# Shaping a nanobody against a YkgJ family protein

Our target is a YkgJ family cysteine cluster protein from Eubacteriales: MDAAVSAAREKLKNVTPLKKDCGRVCGARCCRPLEGEETGMLLFPGEAEAYADREGWTVRRASQGDMVVCPGTCDREERPLSCRLFPLLPLIGNDGTIRVVTDLRARAVCPLARQGKSALDPAFIEAVREAGELLAQSEEQAMFLDVLEEEQEELRELRKKFRIQN

Our starting nanobody is: QVQLQESGGGLVQPGGSLRLSCAASGFEIEKDFLSWVRQAPGEGREWVSSIRVSKDRTWYADSVKGRFTIARDNVKNTLYLLMDSLKSDDTAVYYCAKGSSSRYGGYYDYWGQGTQVTVSS

Predicted complex (target, then binder):
Amino acid sequence: MDAAVSAAREKLKNVTPLKKDCGRVCGARCCRPLEGEETGMLLFPGEAEAYADREGWTVRRASQGDMVVCPGTCDREERPLSCRLFPLLPLIGNDGTIRVVTDLRARAVCPLARQGKSALDPAFIEAVREAGELLAQSEEQAMFLDVLEEEQEELRELRKKFRIQN
Amino acid sequence: QVQLQESGGGLVQPGGSLRLSCAASGFEIEKDFLSWVRQAPGEGREWVSSIRVSKDRTWYADSVKGRFTIARDNVKNTLYLLMDSLKSDDTAVYYCAKGSSSRYGGYYDYWGQGTQVTVSS
Repeated sequence: MDAAVSAAREKLKNVTPLKKDCGRVCGARCCRPLEGEETGMLLFPGEAEAYADREGWTVRRASQGDMVVCPGTCDREERPLSCRLFPLLPLIGNDGTIRVVTDLRARAVCPLARQGKSALDPAFIEAVREAGELLAQSEEQAMFLDVLEEEQEELRELRKKFRIQN
Repeated sequence: QVQLQESGGGLVQPGGSLRLSCAASGFEIEKDFLSWVRQAPGEGREWVSSIRVSKDRTWYADSVKGRFTIARDNVKNTLYLLMDSLKSDDTAVYYCAKGSSSRYGGYYDYWGQGTQVTVSS
């Protein structure tokens, strides 16, 4: 596994979006596929090898990179980085600092994503920022964060065009 | 239709230089992420460099950092890879690729046909 990804996963080992288990609040919607549909989380560069032959996990290709579909439950130590970050993303700003933003893709499944960062544990937000700093030290991971930022820009423009509110 | 066409490859001596070109059509490079990916005989594809053209941000694999420069010309809708201090390990087919997320050797939506670079003494 990529060293920057491993370090970022470790930063997020013991934090959650709320001080209480947020899965109890929303029924773990991010882990439950919609009936008849597949759900998955993007894997960071170098992360797919940890899941390629793991029973209960399915790795598949998508336009944005590798995705993983989980068995619906997992040990905290098995969680992909994207699951640990959810519903936030650490993005690199123009000045090179890490901005922690709400992932616009999370709005469909996570009530906390609709409420914004003010509803989240500050310790979680800080851990996401620190994970972003570790990722940004790697050229390949920094590039991947910028790909995610471009996707967020596209989603923001779609919201403006169709007048979709938070 | 999106098309990518690489050119500029050839045979060079170690320490030499080459400039690869990727002519793009069917989209505007100035609004996109573009990548160079290479594949040596008997090996998988290796990400080389990427550019986010709209923000003029560039990234390089450790194996080429400091020796290769990714560049572009928005008027000609063309991507470049300027290769200096070439080594035998740089021998590969070089591909220009387009996709929003697969630049690290994963999946790209569109590829060129490739151009061969051979570095031998």

All the structures and binding effects here are predicted by computation, not measured. Residues are numbered sequentially along each chain, without an antibody numbering scheme.

The site centres on an acidic helical stretch of the target, from Glu139 to Glu154, with Met143 and Val147 offering hydrophobic surface. The nanobody's CDR2 meets the acids with Arg52, Lys55 and Arg57, and lays Trp59 along the helix. Framework residues Trp47, Tyr60 and Lys65 cover the Glu139 end, while CDR3 reaches target Val147, Phe144, Pro45 and Arg61.

## 1. Threonine 58 to tyrosine

We begin in CDR2 with threonine 58 to tyrosine, and predicted affinity is essentially unchanged. Threonine only grazes target Glu139, and the larger ring finds no lasting partner. The starting design remains the running best.

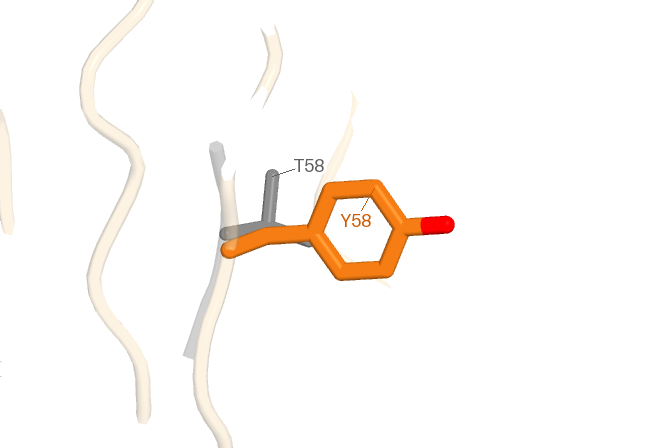
Threonine 58 to tyrosine, with the old side chain gray and the new one orange; target residues, blue in close-ups, are too distant to appear. Throughout, dashed lines are the polar contacts of just the one model drawn; the discussion ignores those that don't recur across predictions.

## 2. Glycine 106 to phenylalanine

In CDR3, glycine 106 to phenylalanine is predicted to improve binding. Neither residue holds a steady contact with the target, although binder Arg57 gains a hydrogen bond to the backbone of target Ile92. Replacing a flexible glycine may restrain the loop, but the local contacts do not explain the gain. This variant becomes the running best.

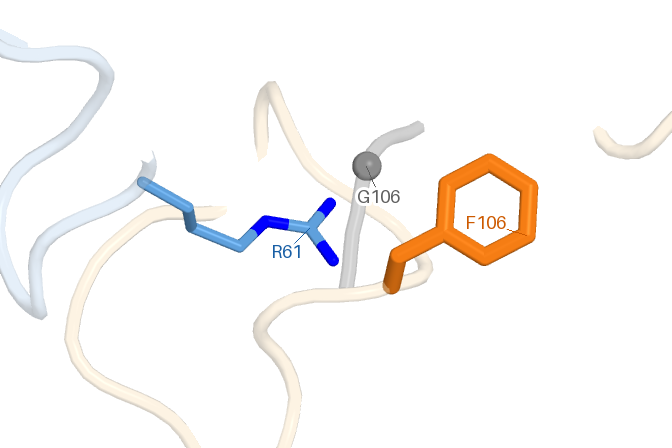
Glycine 106 to phenylalanine near target Arg61, with the old binder laid onto the new pose.

## 3. Phenylalanine 33 to glutamine

Phenylalanine 33 to glutamine, in CDR1, comes out about level by the score. Both side chains rest against target Met143, and the amide adds a hydrogen bond to target Asp146. That bond may merely repay the cost of taking a polar group out of water. We keep Phe33.

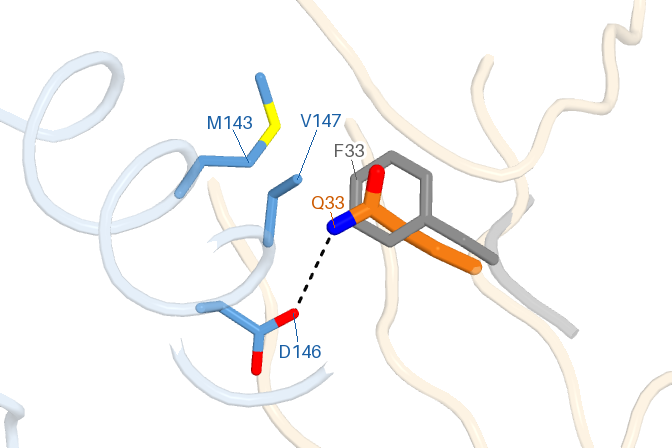
Phenylalanine 33 to glutamine beside target Met143, Asp146 and Val147.

## 4. Lysine 55 to arginine, glycine 105 to proline

Now we pair lysine 55 to arginine in CDR2 with glycine 105 to proline in CDR3, and predicted affinity is higher. Lysine forms salt bridges with target Glu149, Glu150 and Glu153, whereas arginine keeps only Glu150. Proline settles against target Met143, where glycine has no stable contact.

Elsewhere, binder Trp47 and Ser50 gain packing on the helix and Ser101 bonds to the backbone of target Ser63, while binder Arg57 loses its hydrogen bonds to target Ile92 and Asn94. A stiffer loop covering the methionine is a plausible reason, but we cannot divide the credit. Both substitutions enter the running best.

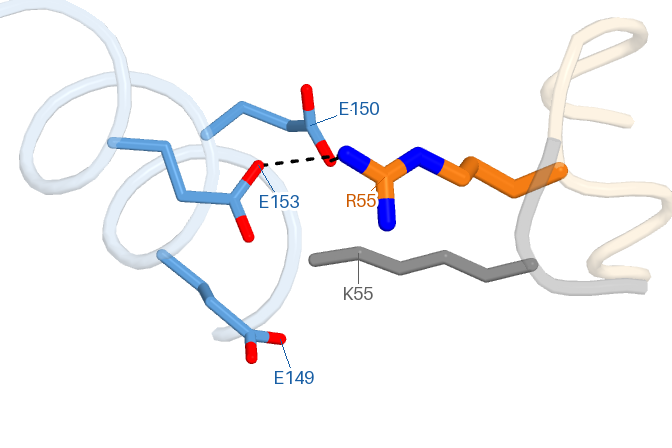
Lysine 55 to arginine with target Glu149, Glu150 and Glu153.

## 5. Serine 50 to arginine, arginine 57 to serine

Within CDR2, serine 50 to arginine together with arginine 57 to serine is predicted to impair binding severely. In the running best, Ser50 sits against target Met143, and Arg57 pairs with target Asp146 and Glu149. The variant cannot be placed reliably on the target, so crowding at position 50 and lost charge pairing at 57 are only possible explanations. Neither substitution is kept.

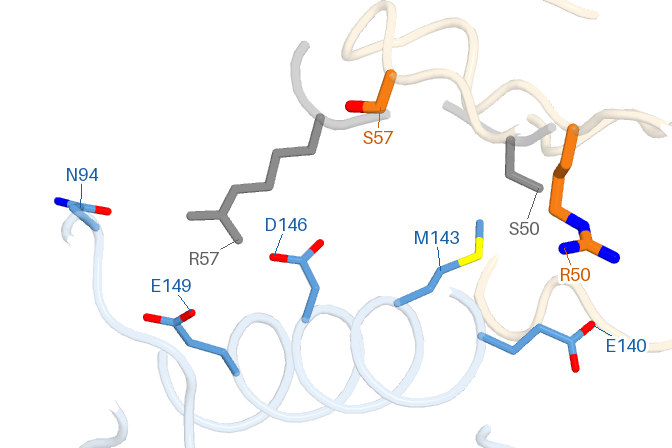
Serine 50 to arginine and arginine 57 to serine, with target Asn94, Glu140, Met143, Asp146 and Glu149.

## 6. Arginine 52 to serine

With arginine 52 to serine, also in CDR2, predicted affinity is lower. Arginine makes a salt bridge to target Asp146 and lies against Glu150; serine scarcely reaches the aspartate. Binder Ser54 picks up a hydrogen bond to target Glu150, but binder Arg55 loses its salt bridge there. A short, neutral residue seems a poor match for these acids, and Arg52 stays.

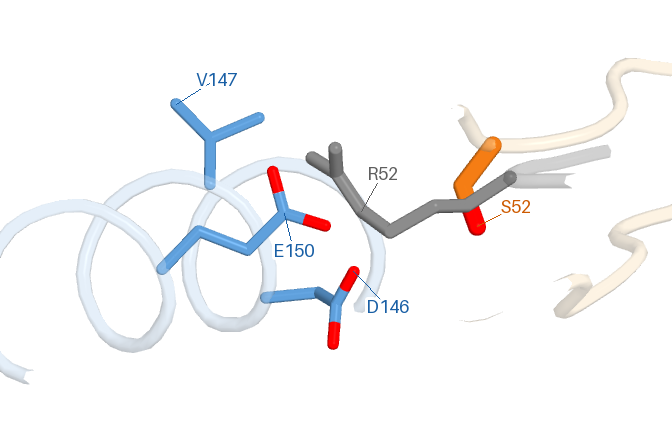
Arginine 52 to serine facing target Asp146, Val147 and Glu150.

## 7. Phenylalanine 33 to isoleucine, tyrosine 107 to lysine

The variant combining phenylalanine 33 to isoleucine in CDR1 and tyrosine 107 to lysine in CDR3 is inferior by the score. Isoleucine preserves the contact with target Met143. Tyrosine lies against target Arg61, Gly65 and Asp66 and hydrogen bonds to the latter two, and lysine retains none of this. That loss is the likelier cause, though it is not isolated, and new contacts from binder Arg55 and Arg103 do not compensate. The running best stands.

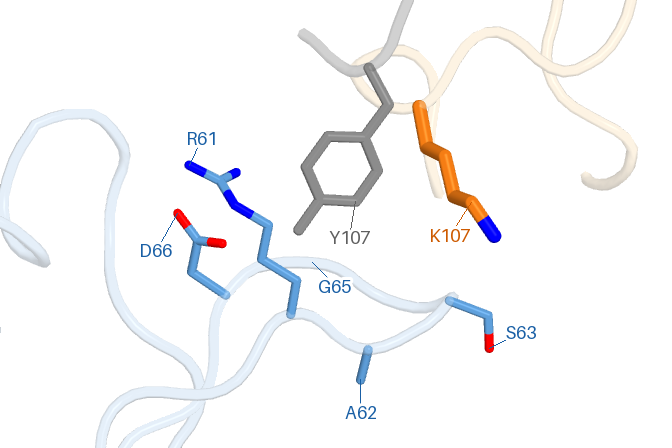
Tyrosine 107 to lysine with target Arg61, Ala62, Ser63, Gly65 and Asp66.

## 8. Serine 50 to methionine, phenylalanine 106 to histidine

Next come serine 50 to methionine in CDR2 and phenylalanine 106 to histidine in CDR3, and predicted affinity is far lower. In the running best, Phe106 now touches target Pro45, Glu140 and Met143, and binder Ser50 meets that same methionine. No trustworthy pose emerges for the variant. Methionine may be too bulky, histidine too polar, or both, and we carry neither forward.

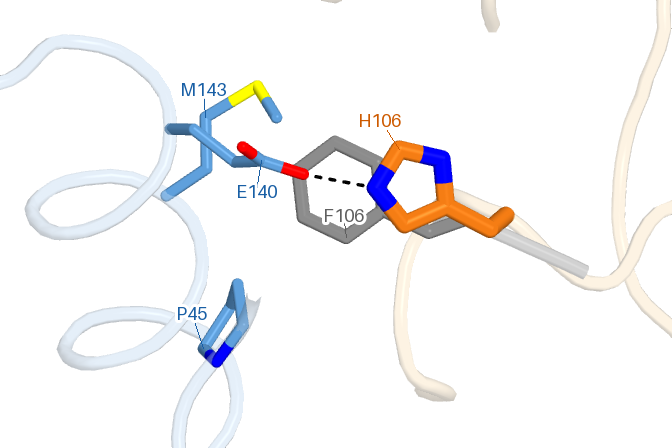
Phenylalanine 106 to histidine near target Pro45, Glu140 and Met143.

## 9. Arginine 52 to asparagine, tyrosine 107 to threonine

Changing arginine 52 to asparagine and tyrosine 107 to threonine is predicted to impair binding. Asparagine hydrogen bonds to target Asp146 and Glu150 but offers no charge, and binder Arg55 moves its salt bridge from Glu150 to Asp146. Threonine only brushes target Arg61, giving up the tyrosine's hydrogen bonds. Either loss could matter, so the running best keeps both original residues.

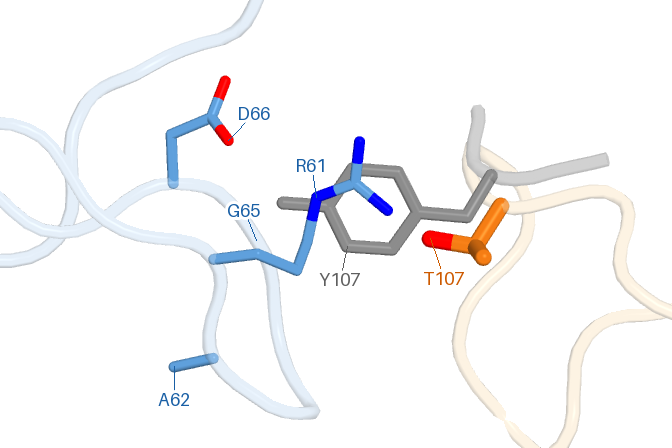
Tyrosine 107 to threonine beside target Arg61, Ala62, Gly65 and Asp66.

## 10. Serine 101 to proline

Serine 101 to proline, in CDR3, is superior by the score. The serine's hydrogen bond to the backbone of target Ser63 gives way to proline packing against target Glu150. Binder Arg55 adds a salt bridge to target Asp146 and contact with Glu149, and binder Arg57 regains target Asn94, while binder Trp47, Ser50 and Arg103 each lose a contact. Proline restricts the backbone and may hold the loop in a shape that suits the helix. This is our new running best.

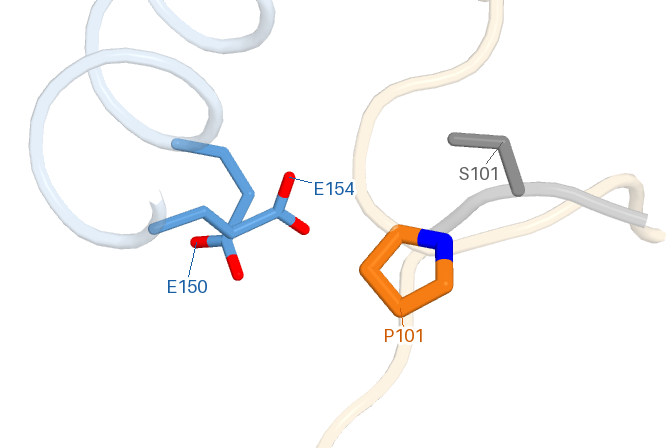
Serine 101 to proline near target Glu150 and Glu154, with the old binder laid onto the new pose.

## 11. Serine 102 to aspartate, phenylalanine 106 to serine

When CDR3 takes both serine 102 to aspartate and phenylalanine 106 to serine, predicted affinity is much lower. Ser102 sits among target Glu150, Glu151 and Glu154, whereas aspartate ends up just grazing target Gly65. Position 106 trades packing on target Glu140 and Met143 for a hydrogen bond to Arg61, and the binder shifts. Charge repulsion and lost hydrophobic cover may both contribute. We discard the pair.

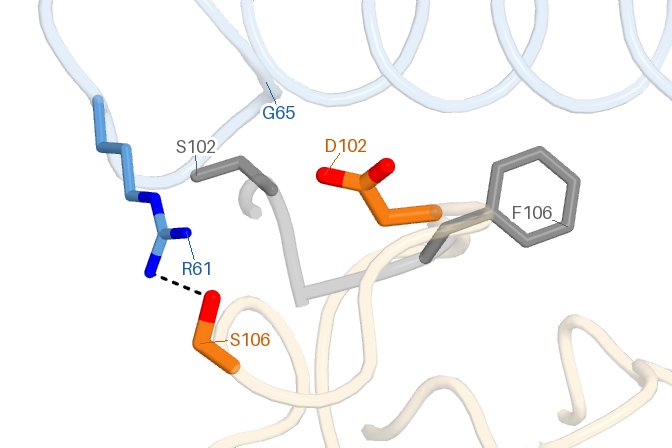
Serine 102 to aspartate and phenylalanine 106 to serine near target Arg61 and Gly65, with the old binder laid onto the new pose.

## 12. Serine 54 to lysine

Back in CDR2, serine 54 to lysine leaves predicted affinity about where it is. Serine has no regular partner, while lysine forms a salt bridge with target Glu150, and binder Tyr104 gains a hydrogen bond to target Glu140. Binder Arg55 already pairs with Glu150, so another charge may add little. The running best keeps Ser54.

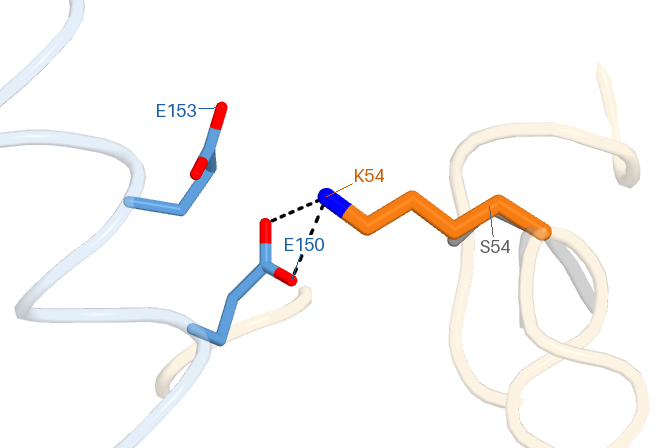
Serine 54 to lysine with target Glu150 and Glu153.

## 13. Tyrosine 107 to aspartate

On its own, tyrosine 107 to aspartate is inferior by the score. Here the tyrosine leans on target Arg61 and hydrogen bonds to it and to Asp66. Aspartate holds neither, the pose moves, and binder Arg55 and Pro101 lose contacts on the helix. The position seems to need tyrosine's ring and reach, which also fits the lysine and threonine variants. Tyr107 stays.

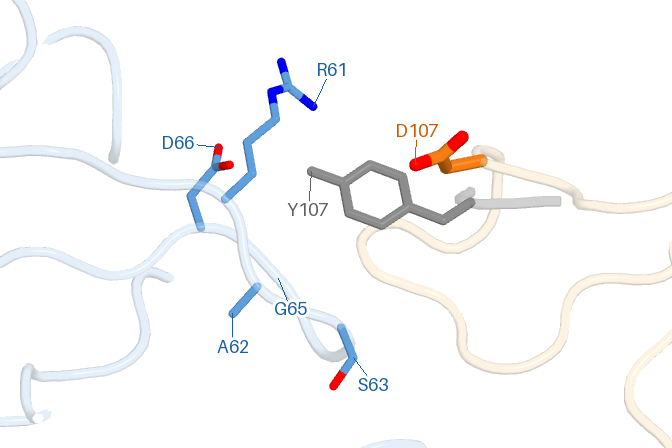
Tyrosine 107 to aspartate with target Arg61, Ala62, Ser63, Gly65 and Asp66.

## 14. Arginine 52 to lysine

Arginine 52 to lysine is predicted to impair binding greatly. Lysine still lies against target Glu150 but misses the salt bridge to Asp146, and binder Arg55 and Arg57 lose contacts too. So charge alone appears insufficient. Serine, asparagine and lysine all lack that bridge, which suggests that arginine's flat guanidinium group has the length and geometry it needs. We retain Arg52.

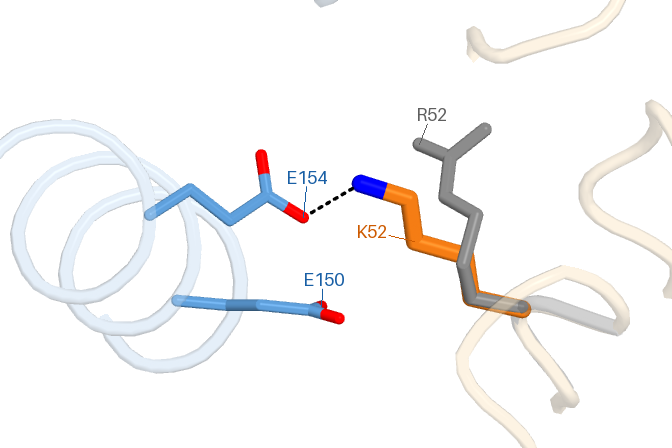
Arginine 52 to lysine near target Glu150 and Glu154, with the old binder laid onto the new pose.

## 15. Proline 105 to leucine

For proline 105 to leucine, in CDR3, predicted affinity is far lower. Proline nestles against target Met143 and Val147, yet leucine, although hydrophobic, makes no persistent contact. Binder Pro101 and Ser102 also let go of target Glu150, and Ser102 loses its bond to target Glu154. Since glycine does not engage the target here either, the proline ring probably shapes the loop as well as packing. Pro105 remains.

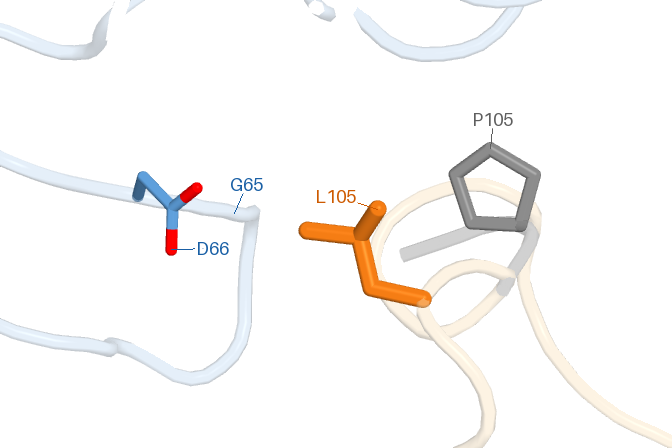
Proline 105 to leucine near target Gly65 and Asp66, with the old binder laid onto the new pose.

## 16. Tyrosine 104 to aspartate

Next door, tyrosine 104 to aspartate is predicted to impair binding. Tyrosine fits against target Pro45, Gln64, Gly65 and Phe144, with a backbone hydrogen bond to Ser63. Aspartate instead forms a salt bridge with target Arg61, as the pose shifts and binder Arg55, Pro101 and Ser102 lose helix contacts. The new charge pair apparently cannot replace broad aromatic packing, and the running best is unchanged.

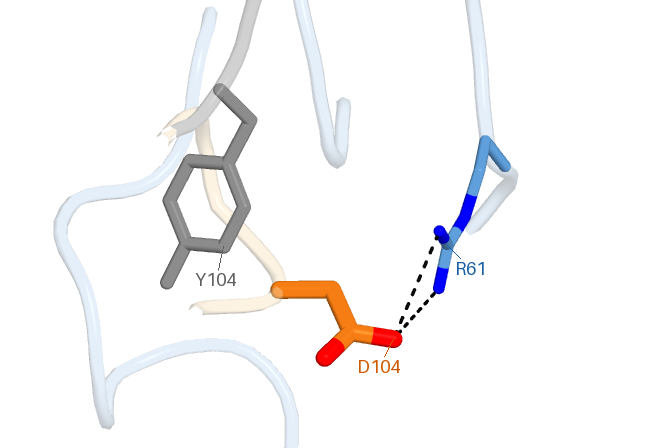
Tyrosine 104 to aspartate near target Arg61, with the old binder laid onto the new pose.

## What this target wants

The overall best design carries lysine 55 to arginine, serine 101 to proline, glycine 105 to proline and glycine 106 to phenylalanine. Its predicted affinity is far higher than the starting design's, and its interface is modelled with confidence.

Its sequence is: QVQLQESGGGLVQPGGSLRLSCAASGFEIEKDFLSWVRQAPGEGREWVSSIRVSRDRTWYADSVKGRFTIARDNVKNTLYLLMDSLKSDDTAVYYCAKGSPSRYPFYYDYWGQGTQVTVSS

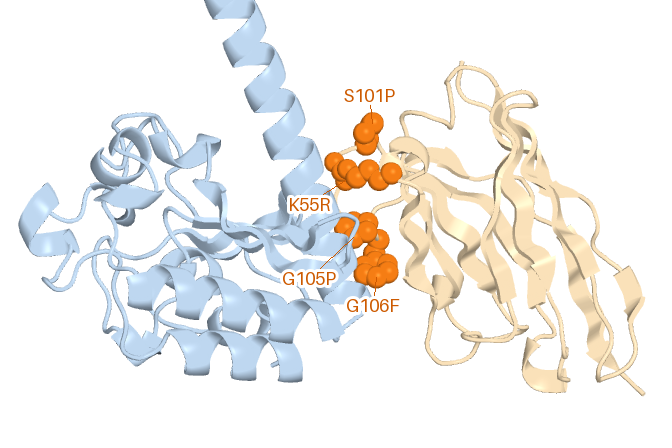
The final complex, with the target pale blue, the binder pale orange and the side chains that differ from the start as orange spheres.

In CDR2, the predictions favor arginines facing target Asp146, Glu149 and Glu150. The evidence is clearest for binder Arg52, since positions 55 and 57 change only in paired substitutions. Binder Trp47, Trp59, Tyr60 and Lys65 also hold the helix, but no variant tests them.

In CDR3, the predictions favor rigidity and aromatic rings: prolines at 101 and 105 against the helix, phenylalanine at 106 over target Met143, and tyrosines at 104 and 107 toward the neighbouring loops and strands.

They disfavor replacing binder Arg52 or Pro105, even with residues of similar charge or hydrophobicity, and swapping either tyrosine for aspartate. Paired variants also caution against bulk at binder position 50 and an acid at 102. Extra polar contacts from positions 33 and 54 bring no clear predicted gain, so preserving the existing packing and loop shape appears to matter more than adding another bond.